# Changing a minibinder against an ArsR/SmtB family transcription factor

The target was an ArsR/SmtB family transcription factor from Gulosibacter.

Target sequence: MSNSPALPSPARRGSGFAWPGRVGDEAISADAAAALADALAIVADTARIRILSLLASHDPRPMTVTELTEALGCSQATVSHHLKLLVAAEVVTVERAGNWRLYRPDADALGRLIASVSTHD

Starting binder sequence: SSRRYTKEEIEEVAEEFFDLLDELLDVKDEYLKNDPELRKEAMEVADYFFMQQEAFARSEDPSKFIDEKAESIFSQIREFMEYIKENAR

Modelled complex:
Amino acid sequence: MSNSPALPSPARRGSGFAWPGRVGDEAISADAAAALADALAIVADTARIRILSLLASHDPRPMTVTELTEALGCSQATVSHHLKLLVAAEVVTVERAGNWRLYRPDADALGRLIASVSTHD
Amino acid sequence: SSRRYTKEEIEEVAEEFFDLLDELLDVKDEYLKNDPELRKEAMEVADYFFMQQEAFARSEDPSKFIDEKAESIFSQIREFMEYIKENAR
């Protein structure tokens, strides 16, 4: 059984996406609303948005904590903590390469998160 | 005889660094929500251990680093996490 806290996936856009919380023609369930709120709360942070922007600008080349730290001027522990949250929200992925960790944006997951609160295609 | 670690053994040490640092950050978040001074100290300790992880990853002689430093570093981070758990709240 999967135990991943997956983000809601809105249906493919047709004639427009209704206001937040709709899945097809039905109101969002309480559980789905909580999961969406948790994911949005993780992304709704200045430093984490800057990390996502940096990762996206370097994609497809992944970045290390050290590279992000140099760009942001935060400590390595602070950046690493933000990255752990973004990975848990599934909007960033981590790869272990030899003695390093490499981080990438998950543009499809971020796109799905934003689509969940979008009013248009 | 000299002790040389295989590539796989060296990578296991690198994984241990990351796993312990992840655990420290989790312990900080779980135990220190209401203790800002110790939470700040935990972040400073985490930065020290991140510096050690980077030094290991960049080392020209990782076997020597393992023999001379790794066990002490891992012991220090584990002891600090035990301290947090015993002194939280």

All structures and shifts in binding described here came from computational prediction, not from measurement.

## 1. F56Y/A57L

The mutant F56Y/A57L scored below the reference, meaning the best design so far, which here was the starting binder. Both changes lay in the binder's second helix. F56 had only grazed the target's loop residue N99, and tyrosine made no lasting contact. A57 had rested against the target's W100, while the larger leucine reached N99 as well.

Nearby, the binder's Q53 lost its hydrogen bond to the backbone of N99, and its E54 lost contact with W100. The added bulk may have disturbed the local fit, though neither change could be blamed alone.

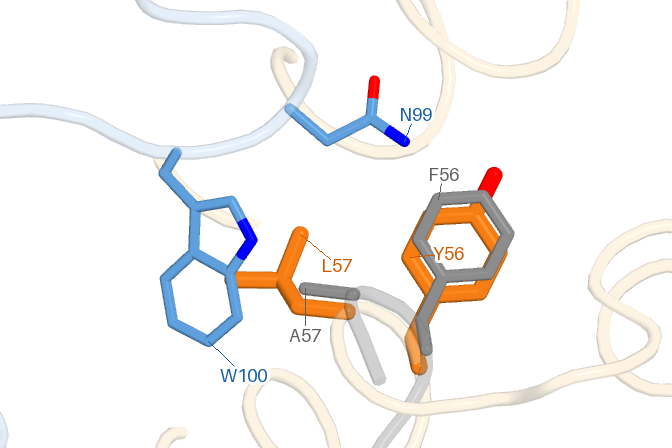
A57L and F56Y are shown beside the target's N99 and W100, with old side chains in gray, new ones in orange and target residues in blue. Each close-up shows one of several predicted models, with close polar atoms joined by dashes; the text counts only contacts that most of the models share.

## 2. D22E/D29S

D22E/D29S scored far below the reference. In the binder's first helix, D22 had formed a salt bridge with the target's R101, and D29 a hydrogen bond with the target's H81. Glutamate keeps the charge but adds length, whereas serine is short and neutral. The mutant could not be placed reliably on the target, so its new contacts were unknown. Either change might have upset a polar pairing that depended on reach.

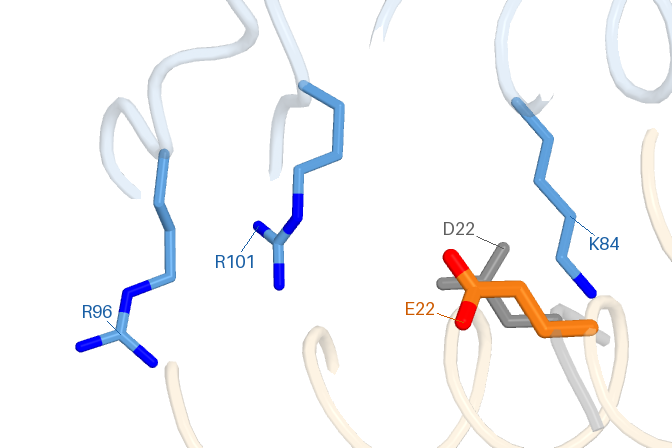
D22E is shown with the target's K84, R96 and R101.

## 3. F18Y/M51Q

With F18Y/M51Q, the binder scored above the reference. F18, in the first helix, had lain against the target's W100 and R101. Tyrosine kept those contacts and added a hydrogen bond to the backbone of R101. In the second helix, methionine and glutamine at position 51 both merely brushed the target's Q76.

Tyrosine offers the same ring as phenylalanine plus a hydroxyl, so the new bond was the likeliest source of the gain, although the changes were not tested apart. Both were carried into the new reference.

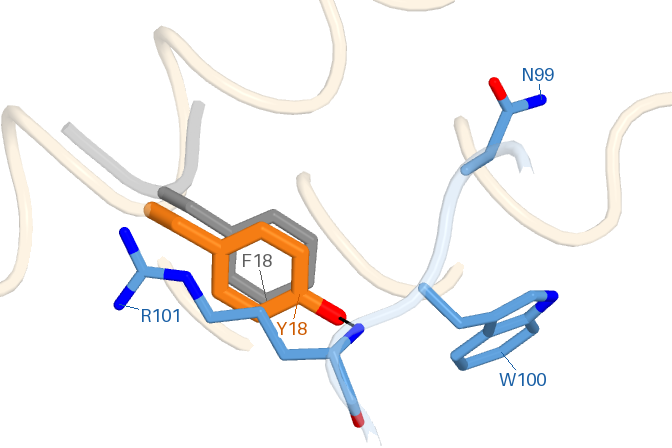
F18Y is shown with the target's N99, W100 and R101.

## 4. K7R/R39A

K7R/R39A scored above the reference. Neither position 7 in the binder's first helix nor position 39 in its second held a steady contact with the target, before or after, so the contacts did not explain the gain. Alanine favors helices and might have steadied the binder's own fold, but that was only a possibility. Both changes were kept.

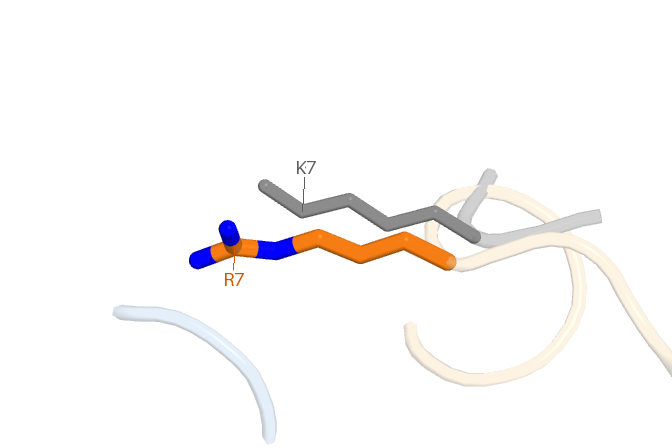
K7R is shown with no target residue close enough to be drawn.

## 5. Y18G/E54D

The pair Y18G/E54D scored far below the reference. Glycine removed the binder's ring from the target's W100 and R101, along with the backbone hydrogen bond, leaving only a faint touch on R101. In the second helix, aspartate at 54 still hydrogen-bonded to the target's T66, but no longer nestled against T66 and W100 as glutamate had.

Smaller shifts spread along the interface, including the loss of the binder's D22 contact with the target's K84. Both changes withdrew side-chain surface from W100, a plausible cause of the drop, and glycine also tends to destabilize helices.

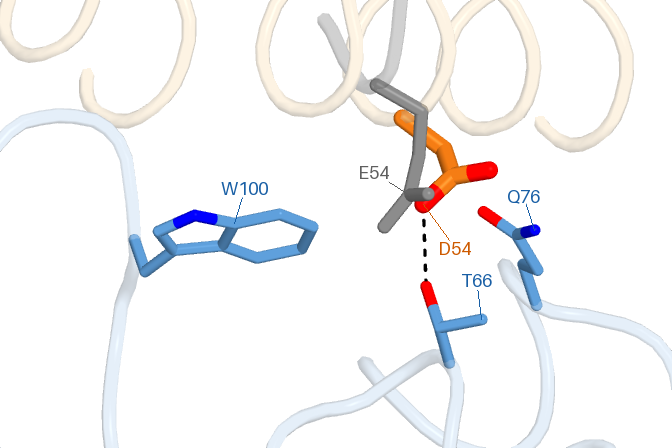
E54D is shown with the target's T66, Q76 and W100.

## 6. K28Y/D29E

K28Y/D29E scored about level with the reference and was not adopted. These neighbors in the binder's first helix faced the target's H81. Tyrosine at 28 leaned on the histidine, which lysine had only skimmed, and glutamate at 29 kept the hydrogen bond while making closer contact.

Elsewhere, the binder's L25 and F50 gained contact with the target's S80 and A77 respectively, while its D47 lost a hydrogen bond to S75 and its side-on contact with A77. Covering more of H81 brought no net predicted benefit.

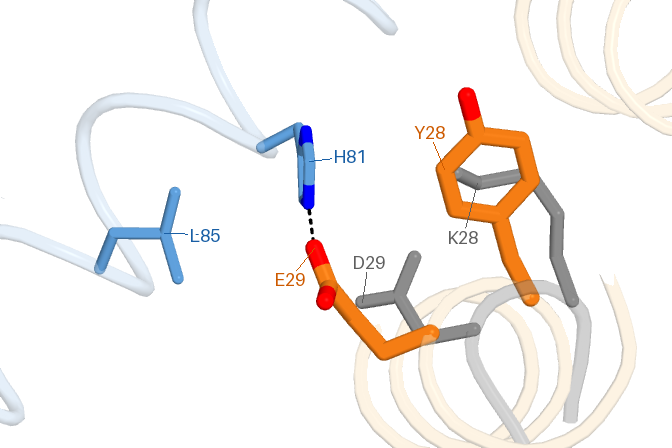
D29E and K28Y are shown with the target's H81 and L85.

## 7. D22P/L25F

D22P/L25F put the binder far below the reference. D22 had paired with the target's R101 and touched K84, while L25, a turn further along the first helix, had sat against the target's H81 and K84. No trustworthy bound arrangement emerged for the mutant.

Proline removes the negative charge and cannot donate the backbone hydrogen bond that a helix needs. Phenylalanine may also have been too bulky for the leucine's place, but its effect could not be separated.

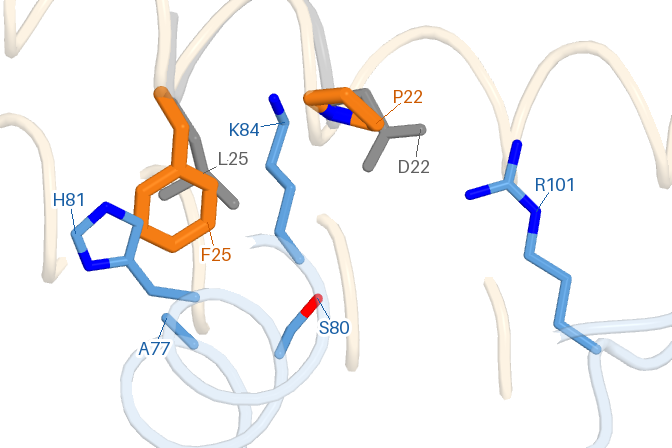
L25F and D22P are shown on the mutant laid onto the earlier design's pose, with the target's A77, S80, H81, K84 and R101.

## 8. D29Y/E54Q

The mutant D29Y/E54Q scored below the reference. Tyrosine at binder position 29 lay against the target's H81 but gave up the aspartate's hydrogen bond. Glutamine at 54 hydrogen-bonded to the target's T66 and Q76, yet lost the glutamate's snug contact with T66 and W100.

Each change removed a negative charge, which may have mattered on a target surface bearing lysine and arginine. The added hydrogen bond to Q76 was not enough to compensate for what the pair cost.

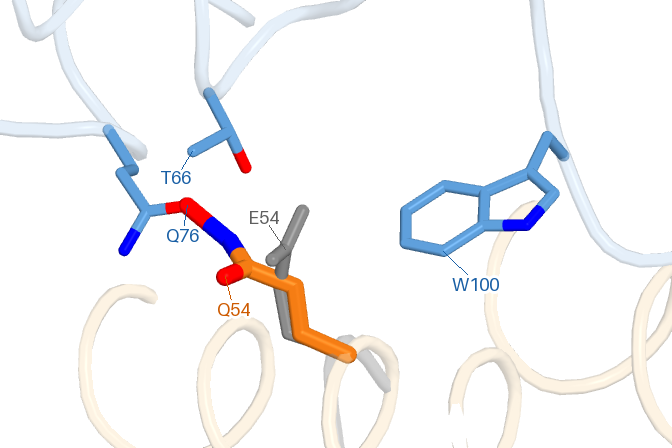
E54Q is shown with the target's T66, Q76 and W100.

## 9. Y18M/M43Y

Y18M/M43Y scored far below the reference. The binder's Y18 had covered the target's W100 and R101 and bonded to the R101 backbone, while M43, in the second helix, had touched the target's A77. The mutant's position on the target was too uncertain for its contacts to be read. Methionine is hydrophobic but has neither a flat ring nor a hydroxyl, so it probably replaced Y18 poorly. The larger side chain at 43 may have contributed.

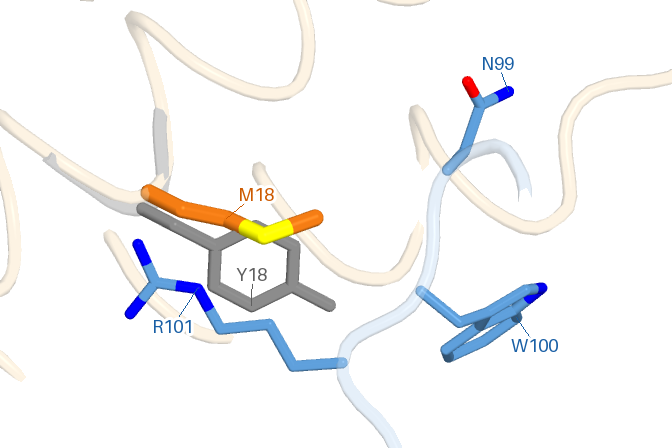
Y18M is shown with the target's N99, W100 and R101.

## 10. I10L/F56W

Combining I10L/F56W gave a mutant that scored below the reference. At position 10 in the binder's first helix, leucine was as marginal a neighbor of the target's N99 as isoleucine had been. Tryptophan at 56 settled against N99, where phenylalanine had no stable contact in this reference.

Several contacts shifted elsewhere, with the binder's D47 losing its hydrogen bond to the target's S75 and its F50 leaving V65. These shifts did not clearly explain the result, but as in mutant 1, a larger ring at 56 came with a decline.

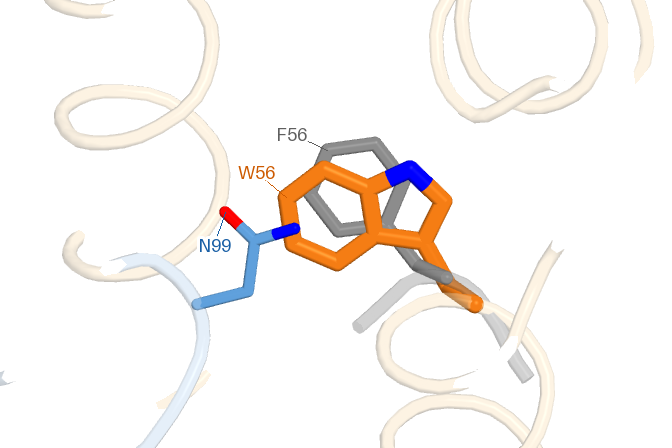
F56W is shown with the target's N99.

## 11. E15L/D22N

E15L/D22N scored far below the reference. The binder's E15 and D22, both in the first helix, had each formed a salt bridge with the target's R101, and had also touched R96 and K84 respectively. The prediction gave no dependable placement for the mutant.

Asparagine is close to aspartate in size but uncharged, and leucine is nonpolar. Together they stripped negative charge from around R101, which suggested that this basic patch needed acidic partners.

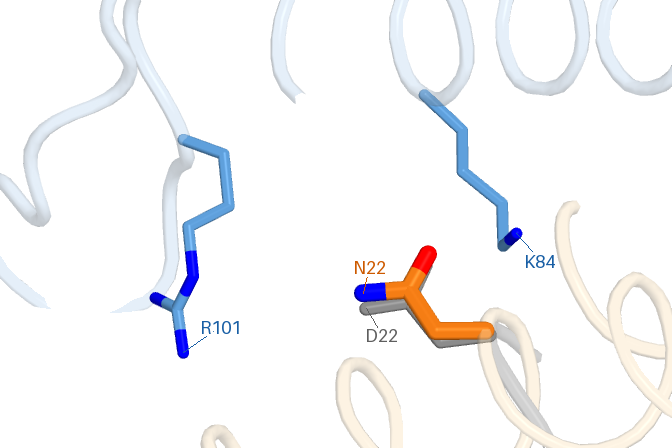
D22N is shown with the target's K84 and R101.

## 12. Y18N/E54D

Y18N/E54D also left the score far below that of the reference. Asparagine at binder position 18 touched the target's R101, but lost W100 and the backbone hydrogen bond. Aspartate at 54 again retained only its bond to the target's T66. The binder's D19 also lost its salt bridge to R101, and its E11 and D22 parted from G98 and K84.

A small polar side chain thus did not rescue the loss seen with glycine. Since mutants 5 and 12 both carried E54D, neither isolated the cost of removing the ring.

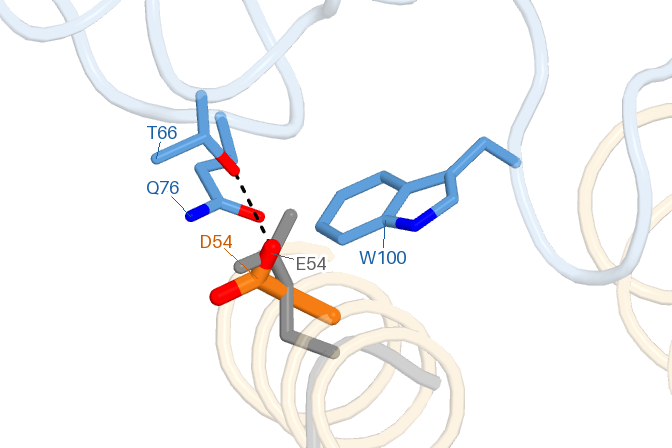
E54D is shown with the target's T66, Q76 and W100.

## 13. A14L/D19F

The mutant A14L/D19F scored far below the reference. In the binder's first helix, leucine at 14 touched the target's N99 as alanine had. Phenylalanine at 19 gave up the salt bridge to the target's R101 and found no steady partner.

The binder's A57 gained a backbone hydrogen bond to N99, but its E11 left the target's G98 and its Y18 left W100. The lost charge could have caused the drop, as could a leucine that pushed the target's loop away.

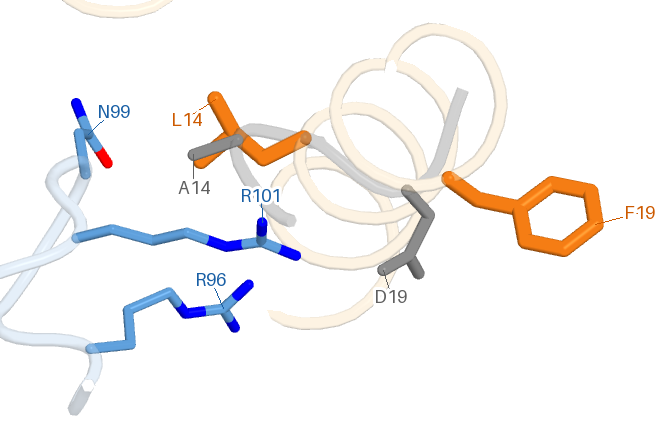
A14L and D19F are shown with the target's R96, N99 and R101.

## 14. F50W/E54S

F50W/E54S scored below the reference. F50, in the binder's second helix, had fitted against the target's V65, Q76 and S80, and tryptophan kept V65 and Q76 but lost S80. Serine at 54 only grazed Q76, abandoning the glutamate's hydrogen bond to T66 and its contact with W100. Serine was probably too short to fill that role, and the bigger ring at 50 bought no wider contact.

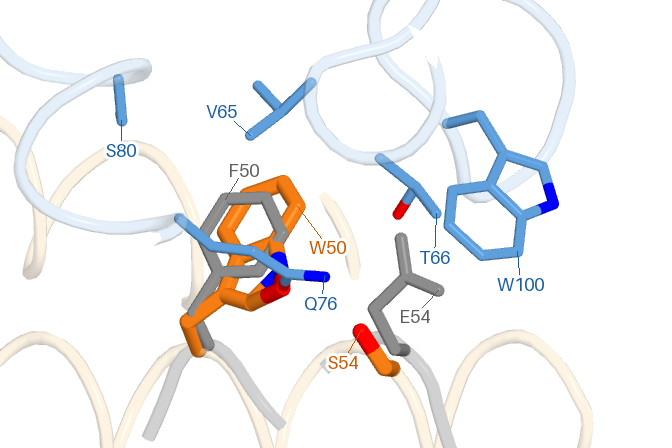
F50W and E54S are shown with the target's V65, T66, Q76, S80 and W100.

## 15. K28I/E71P

With K28I/E71P, the mutant scored above the reference and replaced it. Isoleucine at binder position 28 lost the lysine's slight touch on the target's H81. Position 71, in the third helix, had no steady target contact as either glutamate or proline.

The binder's L25 gained contact with the target's S80, and its D29 drew closer to H81. Its D47 lost the hydrogen bond to S75, and its F50 left V65. Much the same shifts had appeared in mutant 10, which scored below its reference, so they did not account for the gain. An indirect effect through the binder's fold was possible.

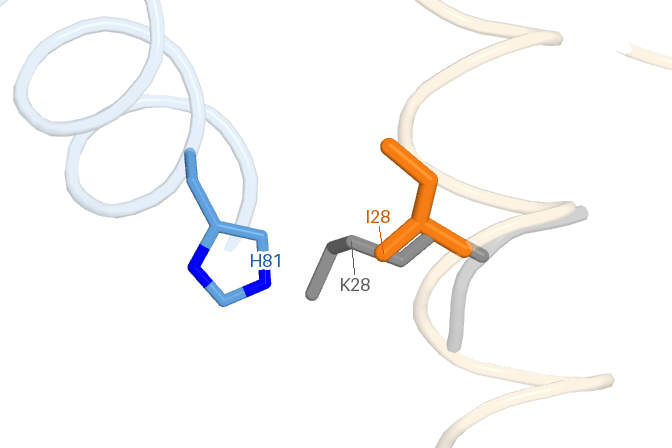
K28I is shown with the target's H81.

## 16. Y18W/M43Y

Y18W/M43Y scored below the reference. Tryptophan at binder position 18 stayed against the target's R101 but traded W100 for V65, and its backbone hydrogen bond went to N99 instead of R101. Tyrosine at 43 extended the methionine's contact with the target's A77 to T78 and H81, hydrogen-bonding to the histidine. The binder's Q53 and F56 gained contacts with N99, while its D29 and E54 loosened against H81 and Q76.

M43Y was compatible with a defined pose here, unlike in mutant 9. That hinted that an aromatic ring at 18 mattered, although the references also differed.

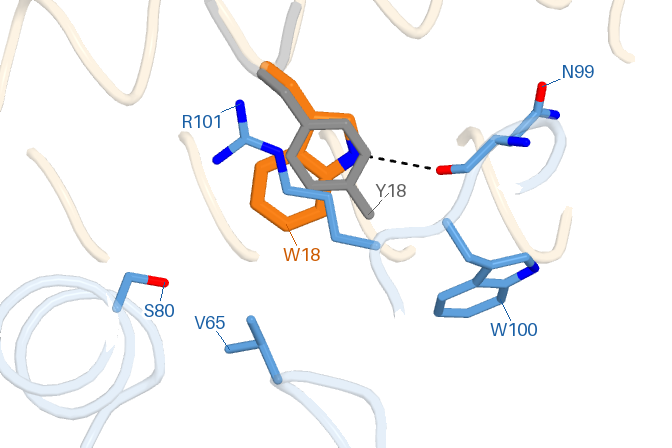
Y18W is shown with the target's V65, S80, N99, W100 and R101.

## The final design

The best design was mutant 15, which carried K7R/F18Y/K28I/R39A/M51Q/E71P. It scored far above the starting binder, and its interface was predicted with confidence.

Final binder sequence: SSRRYTREEIEEVAEEFYDLLDELLDVIDEYLKNDPELAKEAMEVADYFFQQQEAFARSEDPSKFIDEKAPSIFSQIREFMEYIKENAR

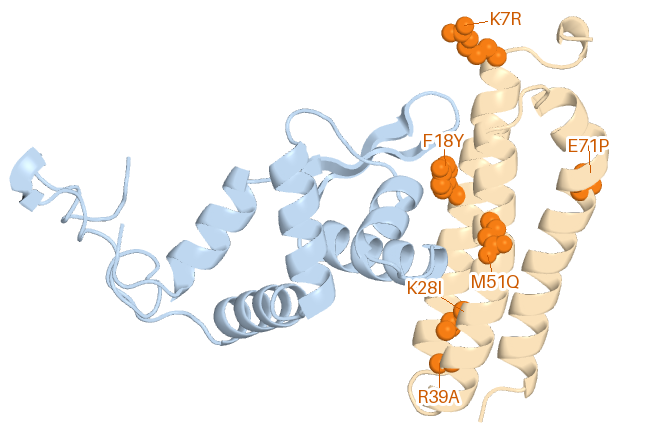
The whole final complex is shown with the target in pale blue, the binder in pale orange and the side chains that differ from the start as orange spheres.

## What the predictions favored

The predictions favored an aromatic side chain at binder position 18, preferably tyrosine, lying against the target's W100 and R101 and bonding to the R101 backbone. Around it they favored acids: D19 and D22 paired with the target's R101, E15 lay beside R96, and D26, which was never varied, paired with K84. Position 29 suited an acid able to hydrogen-bond to the target's H81, with the binder's hydrophobic L25 covering S80, H81 and K84.

In the second helix, the favored design kept F50 against the target's Q76, A77 and S80, and a full-length glutamate at 54 bonding to T66 and Q76. The binder's M43 touched A77, and its D47 bonded to the backbone of Q76 and A77. Small alanines at 14 and 57 met the target's N99, with A57 and R58 flanking W100.

Because changes came in pairs, the warnings are inferences. The predictions argued against removing the ring at 18, altering D22, neutralizing the acids near the target's R101, shortening or neutralizing E54, and adding bulk at 14, 56 or 57 beside the target's N99. Extra contact did not reliably improve predicted binding, and some gains came from positions that hardly met the target.